Designing a nanobody against a transglycosylase SLT domain

A surface that mixes arginines with aromatic side chains and exposed backbone poses a chemical problem: a binder must cover the nonpolar patches while finding partners for the charged and polar groups it pulls away from water. Here that surface is formed by helices and loops of a transglycosylase SLT domain-containing protein from the Telluria group, and the binder is a nanobody.

Target sequence: MPRQCFDDAGKRFVLPRPDILRALAQQESSGACIARHPVNSNGTYDIGCMGINSSWLPTLHRQFGITEQDLLEPCTNVHVGAWIFAKNLRRFGDTWQAVGAYNAASESKRMEYAWKIYRHLNAAR

Starting nanobody sequence: QVQLVETGGGLVQPGGSLKLSCAASGSISSLNETGWYRQAPGKQRELVATMYYNGSTYSEDSVKGRFTISRDNAKNTVYLQMNSLKPEDTAVYYCNALRLRGRVANYWGQGTQVTVSS

Here is the predicted structure of the unmutated complex.
Amino acid sequence: MPRQCFDDAGKRFVLPRPDILRALAQQESSGACIARHPVNSNGTYDIGCMGINSSWLPTLHRQFGITEQDLLEPCTNVHVGAWIFAKNLRRFGDTWQAVGAYNAASESKRMEYAWKIYRHLNAAR
Amino acid sequence: QVQLVETGGGLVQPGGSLKLSCAASGSISSLNETGWYRQAPGKQRELVATMYYNGSTYSEDSVKGRFTISRDNAKNTVYLQMNSLKPEDTAVYYCNALRLRGRVANYWGQGTQVTVSS
């Protein structure tokens, strides 16, 4: 995965930390960019480097004209992940809640996730 | 390779209007998202308004109701109609275009200055 994909996406979506997308990708796929992750308990599945949940597919098709197959391309996947994270920033501000909301709906689960991302950011020096 | 050129900036009094244009050197109908960003001196660049592949739009709360994004595919041009301008709208306005299908590409214009002052 070229570093340029993360840098370009971070700039395009005006993210406050350029390394946040790499940290999210490390948590979601360990950098492996697996096409489909194992099925979740609710029957959905996560896609690619950024772990894009399949529930996003109708919205992505409608708004971007892209499909699940487009999400298999790593740079496309990273840009979609960045778009999702930017939506969280609009909702929660530049806070750890915005980071946690990438994975979780409840406040406590968001903070658990945010701690994992914090650890990735510190380990990536 | 798509090049974007913004025009239509200038000096305007509070309450005034401007219409920005972003001319593209290639087809914009194949782009997954096009939009406008702005950066005021000493501030981080921010999204102003964007148009998605299906033609739906999004505008930030600070400009909602005052700014309207539109496009003309035949002219390969994206517009930002800015009404009821305020001094806080003073910034360099940048056009952006995003292609997500095929090779990912982010295209940025060089910007046009908008100054709202009495």

Every structure and binding effect below comes from computer prediction, not from measurement. Residues are numbered sequentially along each chain rather than by an antibody scheme. Each design is made from the running best, initially the starting nanobody, and compared with it.

1. What does N96W do in CDR3, where the binder's Asn96 lies against the target's Arg12 and hydrogen-bonds to it? The mutation is predicted to be deleterious. The variant has no reliable modelled position on the target, but tryptophan is plausibly too bulky to replace a small polar partner of arginine.

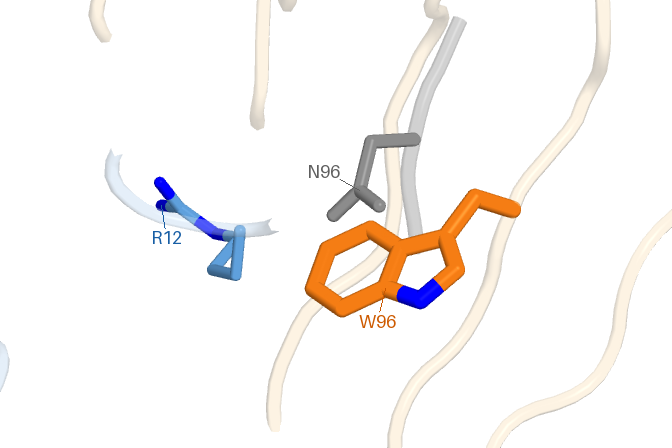
N96W beside target Arg12, with the old side chain in gray, the new one in orange and the target in blue. Each close-up shows one of several predicted models, with close polar atoms joined by dashes; a bond that most other predictions lack is treated as absent in the text.

2. The binder's Leu100, in CDR3, nestles against target Phe64, Ile66 and His79, while its backbone hydrogen-bonds to Thr76. How does L100T fare? Predicted binding is weaker. The new contacts are uncertain, though the shorter, more polar threonine probably covers this largely nonpolar patch less well.

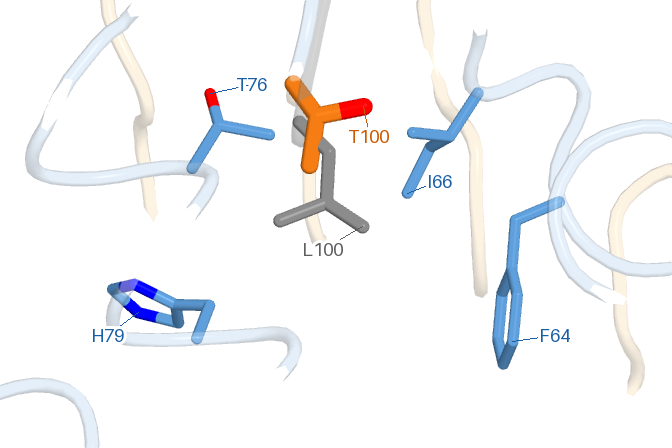
L100T with target Phe64, Ile66, Thr76 and His79.

3. What follows from Y58K, which replaces a CDR2 tyrosine resting against target Arg90? Predicted affinity decreases sharply. No dependable arrangement emerges, but a likely cause is the exchange of a ring that can lie along arginine for a charge that repels it.

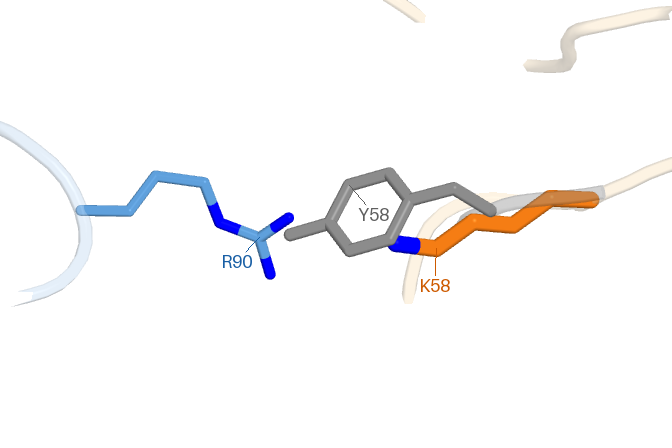
Y58K with target Arg90.

4. Leu98 in CDR3 touches target Arg12. What is the effect of L98D? This design is far inferior by the score, and its placement is unresolved. An acid near arginine does not guarantee a salt bridge: aspartate may lose its surrounding water without reaching the charge, while also giving up leucine's nonpolar contact.

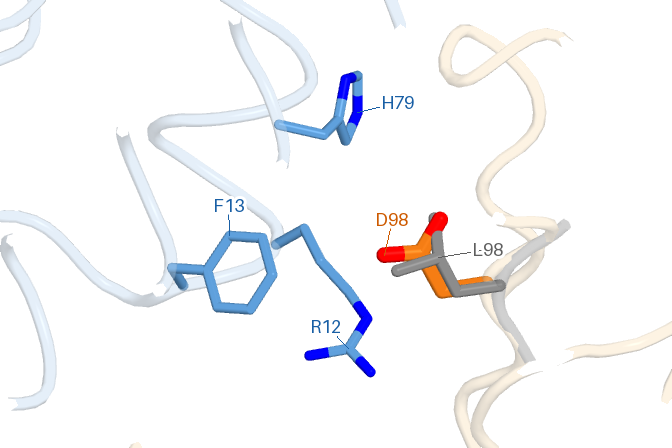
L98D laid onto the earlier design's pose, with target Arg12, Phe13 and His79.

5. How does N96R compare with the binder's Asn96 and its hydrogen bond to target Arg12? The variant is predicted to bind much more weakly. Its contacts cannot be assigned, but a long, positive side chain could both crowd and repel Arg12.

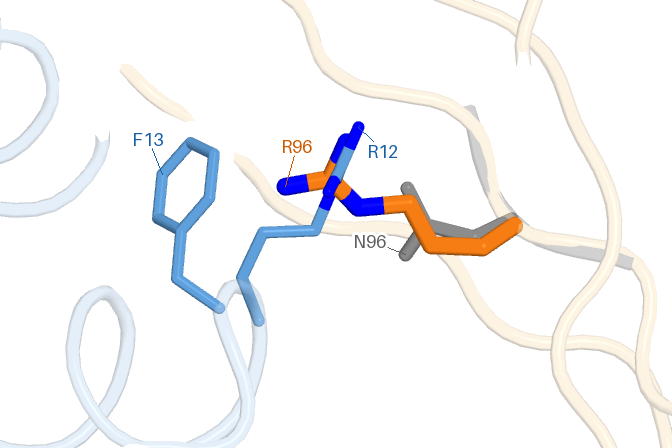
N96R superimposed on the earlier design's pose, with target Arg12 and Phe13.

6. Asn106 in CDR3 contacts target Arg12 and hydrogen-bonds to His79. What does N106T bring? It is predicted to be beneficial, and this design becomes the running best. Thr106 keeps the Arg12 contact without the His79 bond. Elsewhere, binder Tyr37 stops leaning on Arg12, and binder Arg45 is no longer near the like charge of target Lys11. Reduced repulsion might contribute, but the contacts do not clearly explain the gain.

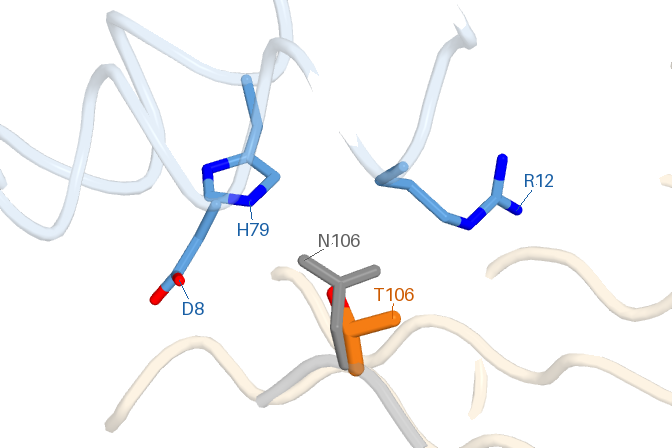
N106T with target Asp8, Arg12 and His79.

7. What happens with E33Y, given that Glu33 in CDR1 forms a salt bridge with target Arg12 and touches Phe64? Predicted binding is much weaker. The complex is too uncertain to interpret, but tyrosine cannot supply the negative charge, which suggests that the salt bridge matters.

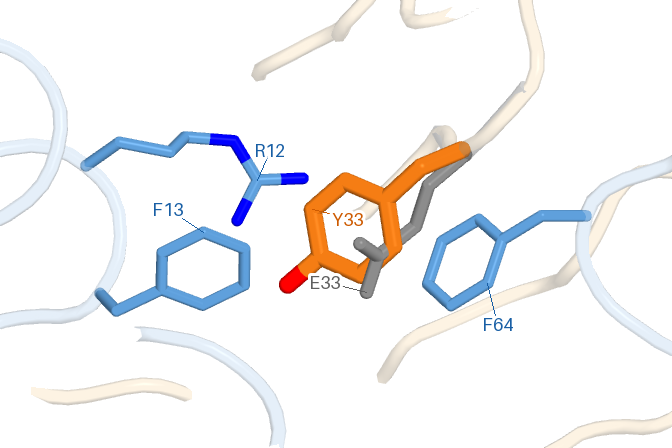
E33Y laid onto the earlier design's pose, with target Arg12, Phe13 and Phe64.

8. Tyr53 in CDR2 meets target Phe64 and Gly65 and shares a backbone-to-backbone hydrogen bond with Gln63, while Gly102 in CDR3 grazes target Thr76. How does Y53I/G102T fare? The pair is inferior by the score. Ile53 keeps the backbone bond and the Phe64 contact but loses Gly65, Thr102 just brushes target Glu73, and binder Tyr37 again rests against Arg12. These small shifts offer no clear cause, and neither mutation can be blamed alone.

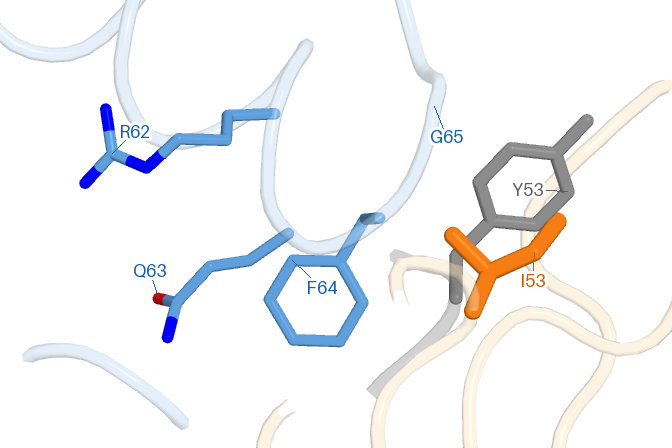
Y53I with target Arg62, Gln63, Phe64 and Gly65.

9. Asn54 in CDR2 lies against target Arg62 and hydrogen-bonds to its backbone. What does N54H do? It is predicted to be strongly deleterious. No trustworthy contacts are available, though the larger ring may be unable to reproduce asparagine's bonding geometry.

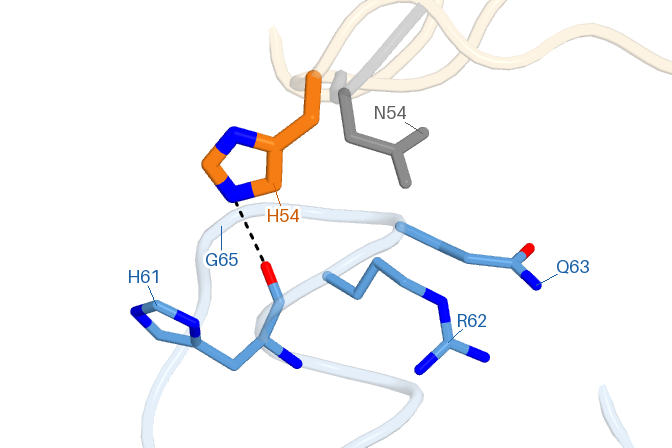
N54H with target His61, Arg62, Gln63 and Gly65.

10. What comes of N96Q/V104E, which alters both the CDR3 asparagine bonded to target Arg12 and the CDR3 valine lying on target Cys75, Thr76 and His79? Predicted affinity decreases greatly, and the binder cannot be placed with confidence. Glutamine may be too long for the Arg12 bond, or glutamate may bury a charge where valine fits, but the two effects cannot be separated.

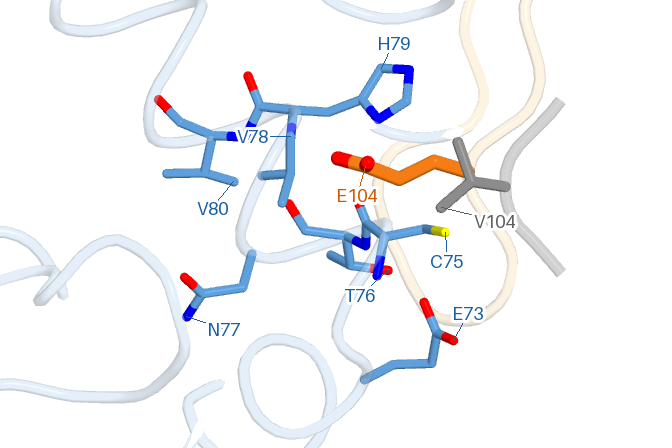
V104E superimposed on the earlier design's pose, with target residues including Glu73, Cys75, Thr76 and His79.

11. How does L100Y affect the contact of binder Leu100 with target Phe64, Ile66 and His79? The design is predicted to bind far more weakly, with no settled binding geometry. Since threonine also loses ground here, the patch appears to prefer a nonpolar side chain of about leucine's size and shape.

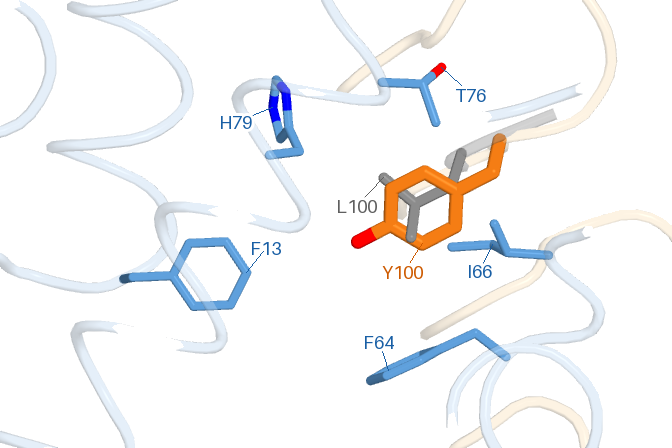
L100Y with target Phe13, Phe64, Ile66, Thr76 and His79.

12. With Thr106 now in the binder, what does Y58K do in place of the tyrosine beside target Arg90? Predicted binding is again much weaker, and the arrangement again uncertain. The same result in two backgrounds supports the inference that lysine is a poor substitute for a ring next to this arginine.

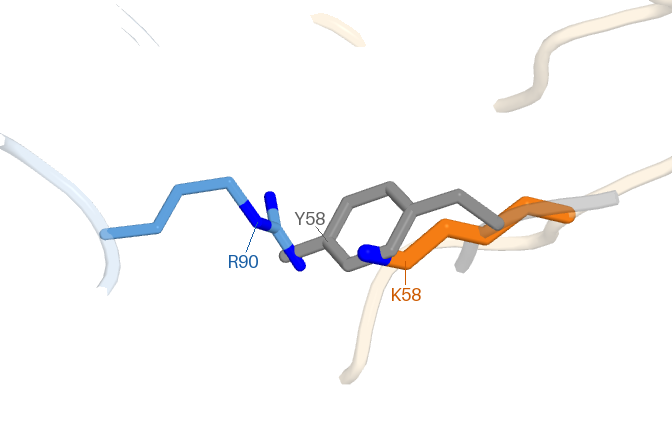
Y58K beside target Arg90.

13. What is the effect of Y53V, replacing the binder tyrosine that touches target Phe64 and Gly65 and bonds through its backbone to Gln63? Predicted affinity increases, and Val53 joins Thr106 in the running best. Valine retains the backbone bond and the Phe64 contact, while new hydrogen bonds link binder Ser56 to target Gln63 and binder Tyr58 to target Arg90. The compact side chain may let CDR2 settle more favorably. Isoleucine makes the same direct contacts in design 8 without these gains, perhaps because of its extra bulk or the accompanying G102T.

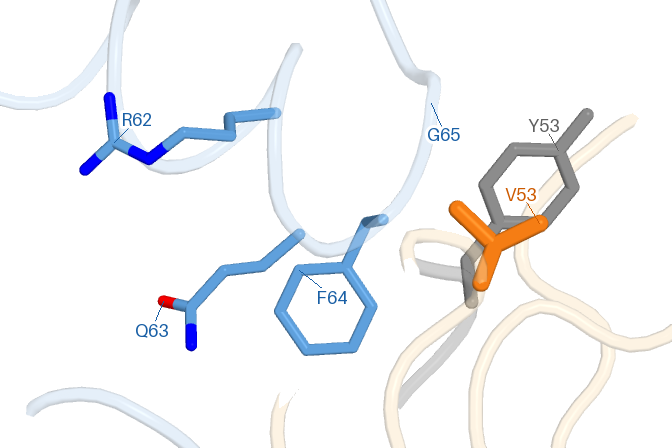
Y53V with target Arg62, Gln63, Phe64 and Gly65.

14. Tyr52 in CDR2 now contacts target Gln63, Phe64 and Trp83, and hydrogen-bonds to Trp83. What does Y52F change? The mutation is predicted to be deleterious. Phenylalanine keeps the ring contacts but lacks the hydroxyl for that bond. Binder Ser56 also loses its bond to Gln63, and binder Leu98 its contact with target Phe13, so the hydroxyl may help align the wider interface.

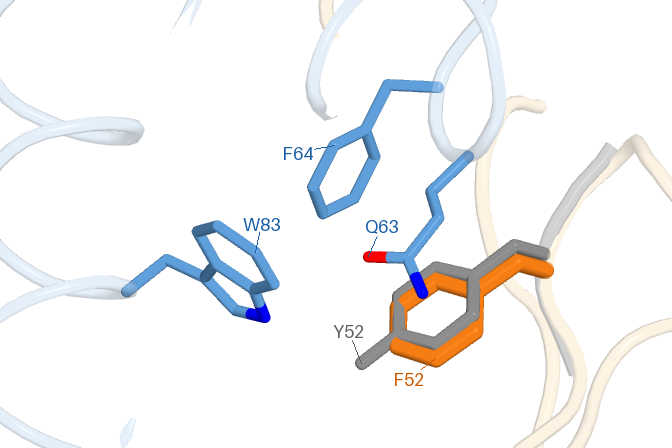
Y52F with target Gln63, Phe64 and Trp83.

15. In CDR2, Asn54 touches target Arg62 and bonds to its backbone, whereas Thr57 makes no consistent target contact. How does N54D/T57F fare? It is superior by the score, and both mutations enter the running best. Asp54 stays against Arg62 and trades the backbone bond for a salt bridge. Phe57 finds no regular partner, and binder Tyr52 no longer lies against target Trp83, though their hydrogen bond remains. Charge pairing is a plausible reason, but neither mutation is tested alone.

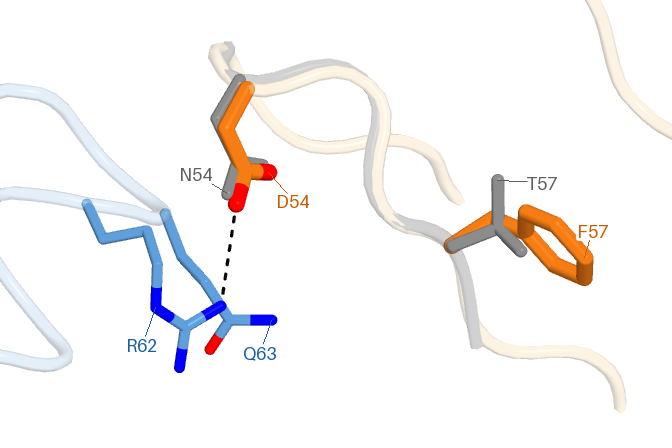
N54D/T57F with target Arg62 and Gln63.

16. What happens when D54L replaces the binder aspartate that is salt-bridged to target Arg62? Predicted binding is weaker, so Asp54 stays. Leucine still touches Arg62 but cannot pair with its charge, and the bond from binder Ser56 to target Gln63 disappears. This suggests that the acid is useful, while leaving the role of Phe57 open.

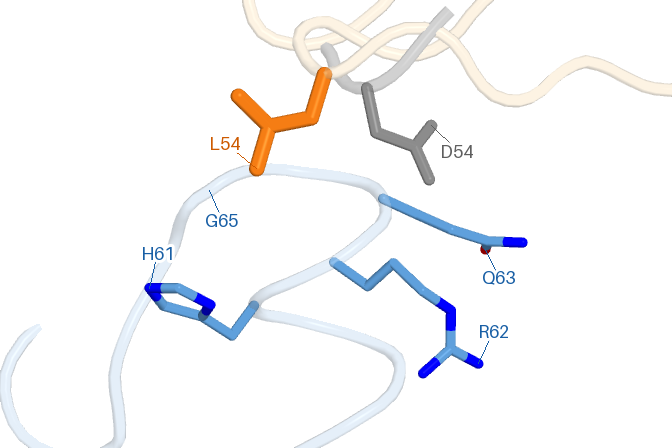
D54L with target His61, Arg62, Gln63 and Gly65.

The best design overall is design 15, which carries Y53V/N54D/T57F/N106T. It is predicted to bind much more tightly than the starting nanobody, with moderate confidence in the modelled interface.

Final nanobody sequence: QVQLVETGGGLVQPGGSLKLSCAASGSISSLNETGWYRQAPGKQRELVATMYVDGSFYSEDSVKGRFTISRDNAKNTVYLQMNSLKPEDTAVYYCNALRLRGRVATYWGQGTQVTVSS

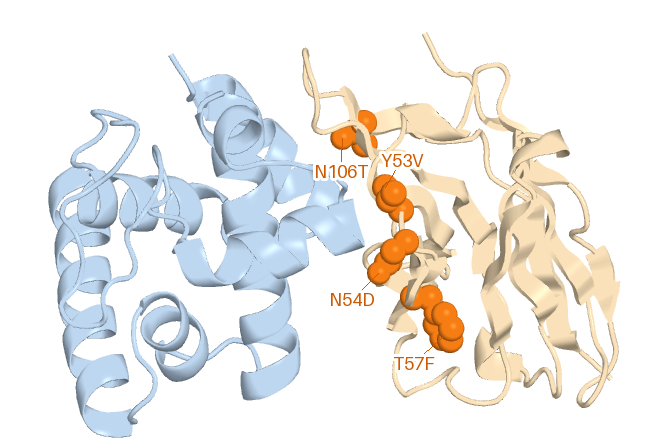
The whole final complex, with the target in pale blue, the binder in pale orange and the side chains changed by Y53V/N54D/T57F/N106T as orange spheres.

The predictions favor a binder that gives each of the target's interface arginines a suitable partner. Target Arg12 is met by the binder's acidic Glu33, hydrogen bonds from Tyr37 and the small Asn96, and close contact from Leu98 and Thr106. Target Arg62 pairs with an acid at binder position 54, and target Arg90 with a tyrosine at position 58. Binder Arg101, never varied here, adds a salt bridge to target Asp70.

Around target Phe64, Ile66 and His79, the predictions favor modest aliphatic side chains: leucine at binder position 100, valine at 53 and, on less direct evidence, valine at 104. They also favor keeping the hydroxyl of binder Tyr52 for target Trp83. They argue against positive charges at binder positions 58 and 96, larger rings at 33, 54, 96 and 100, and short polar replacements for the leucines at 98 and 100, even an acid at 98, next to the target's Arg12.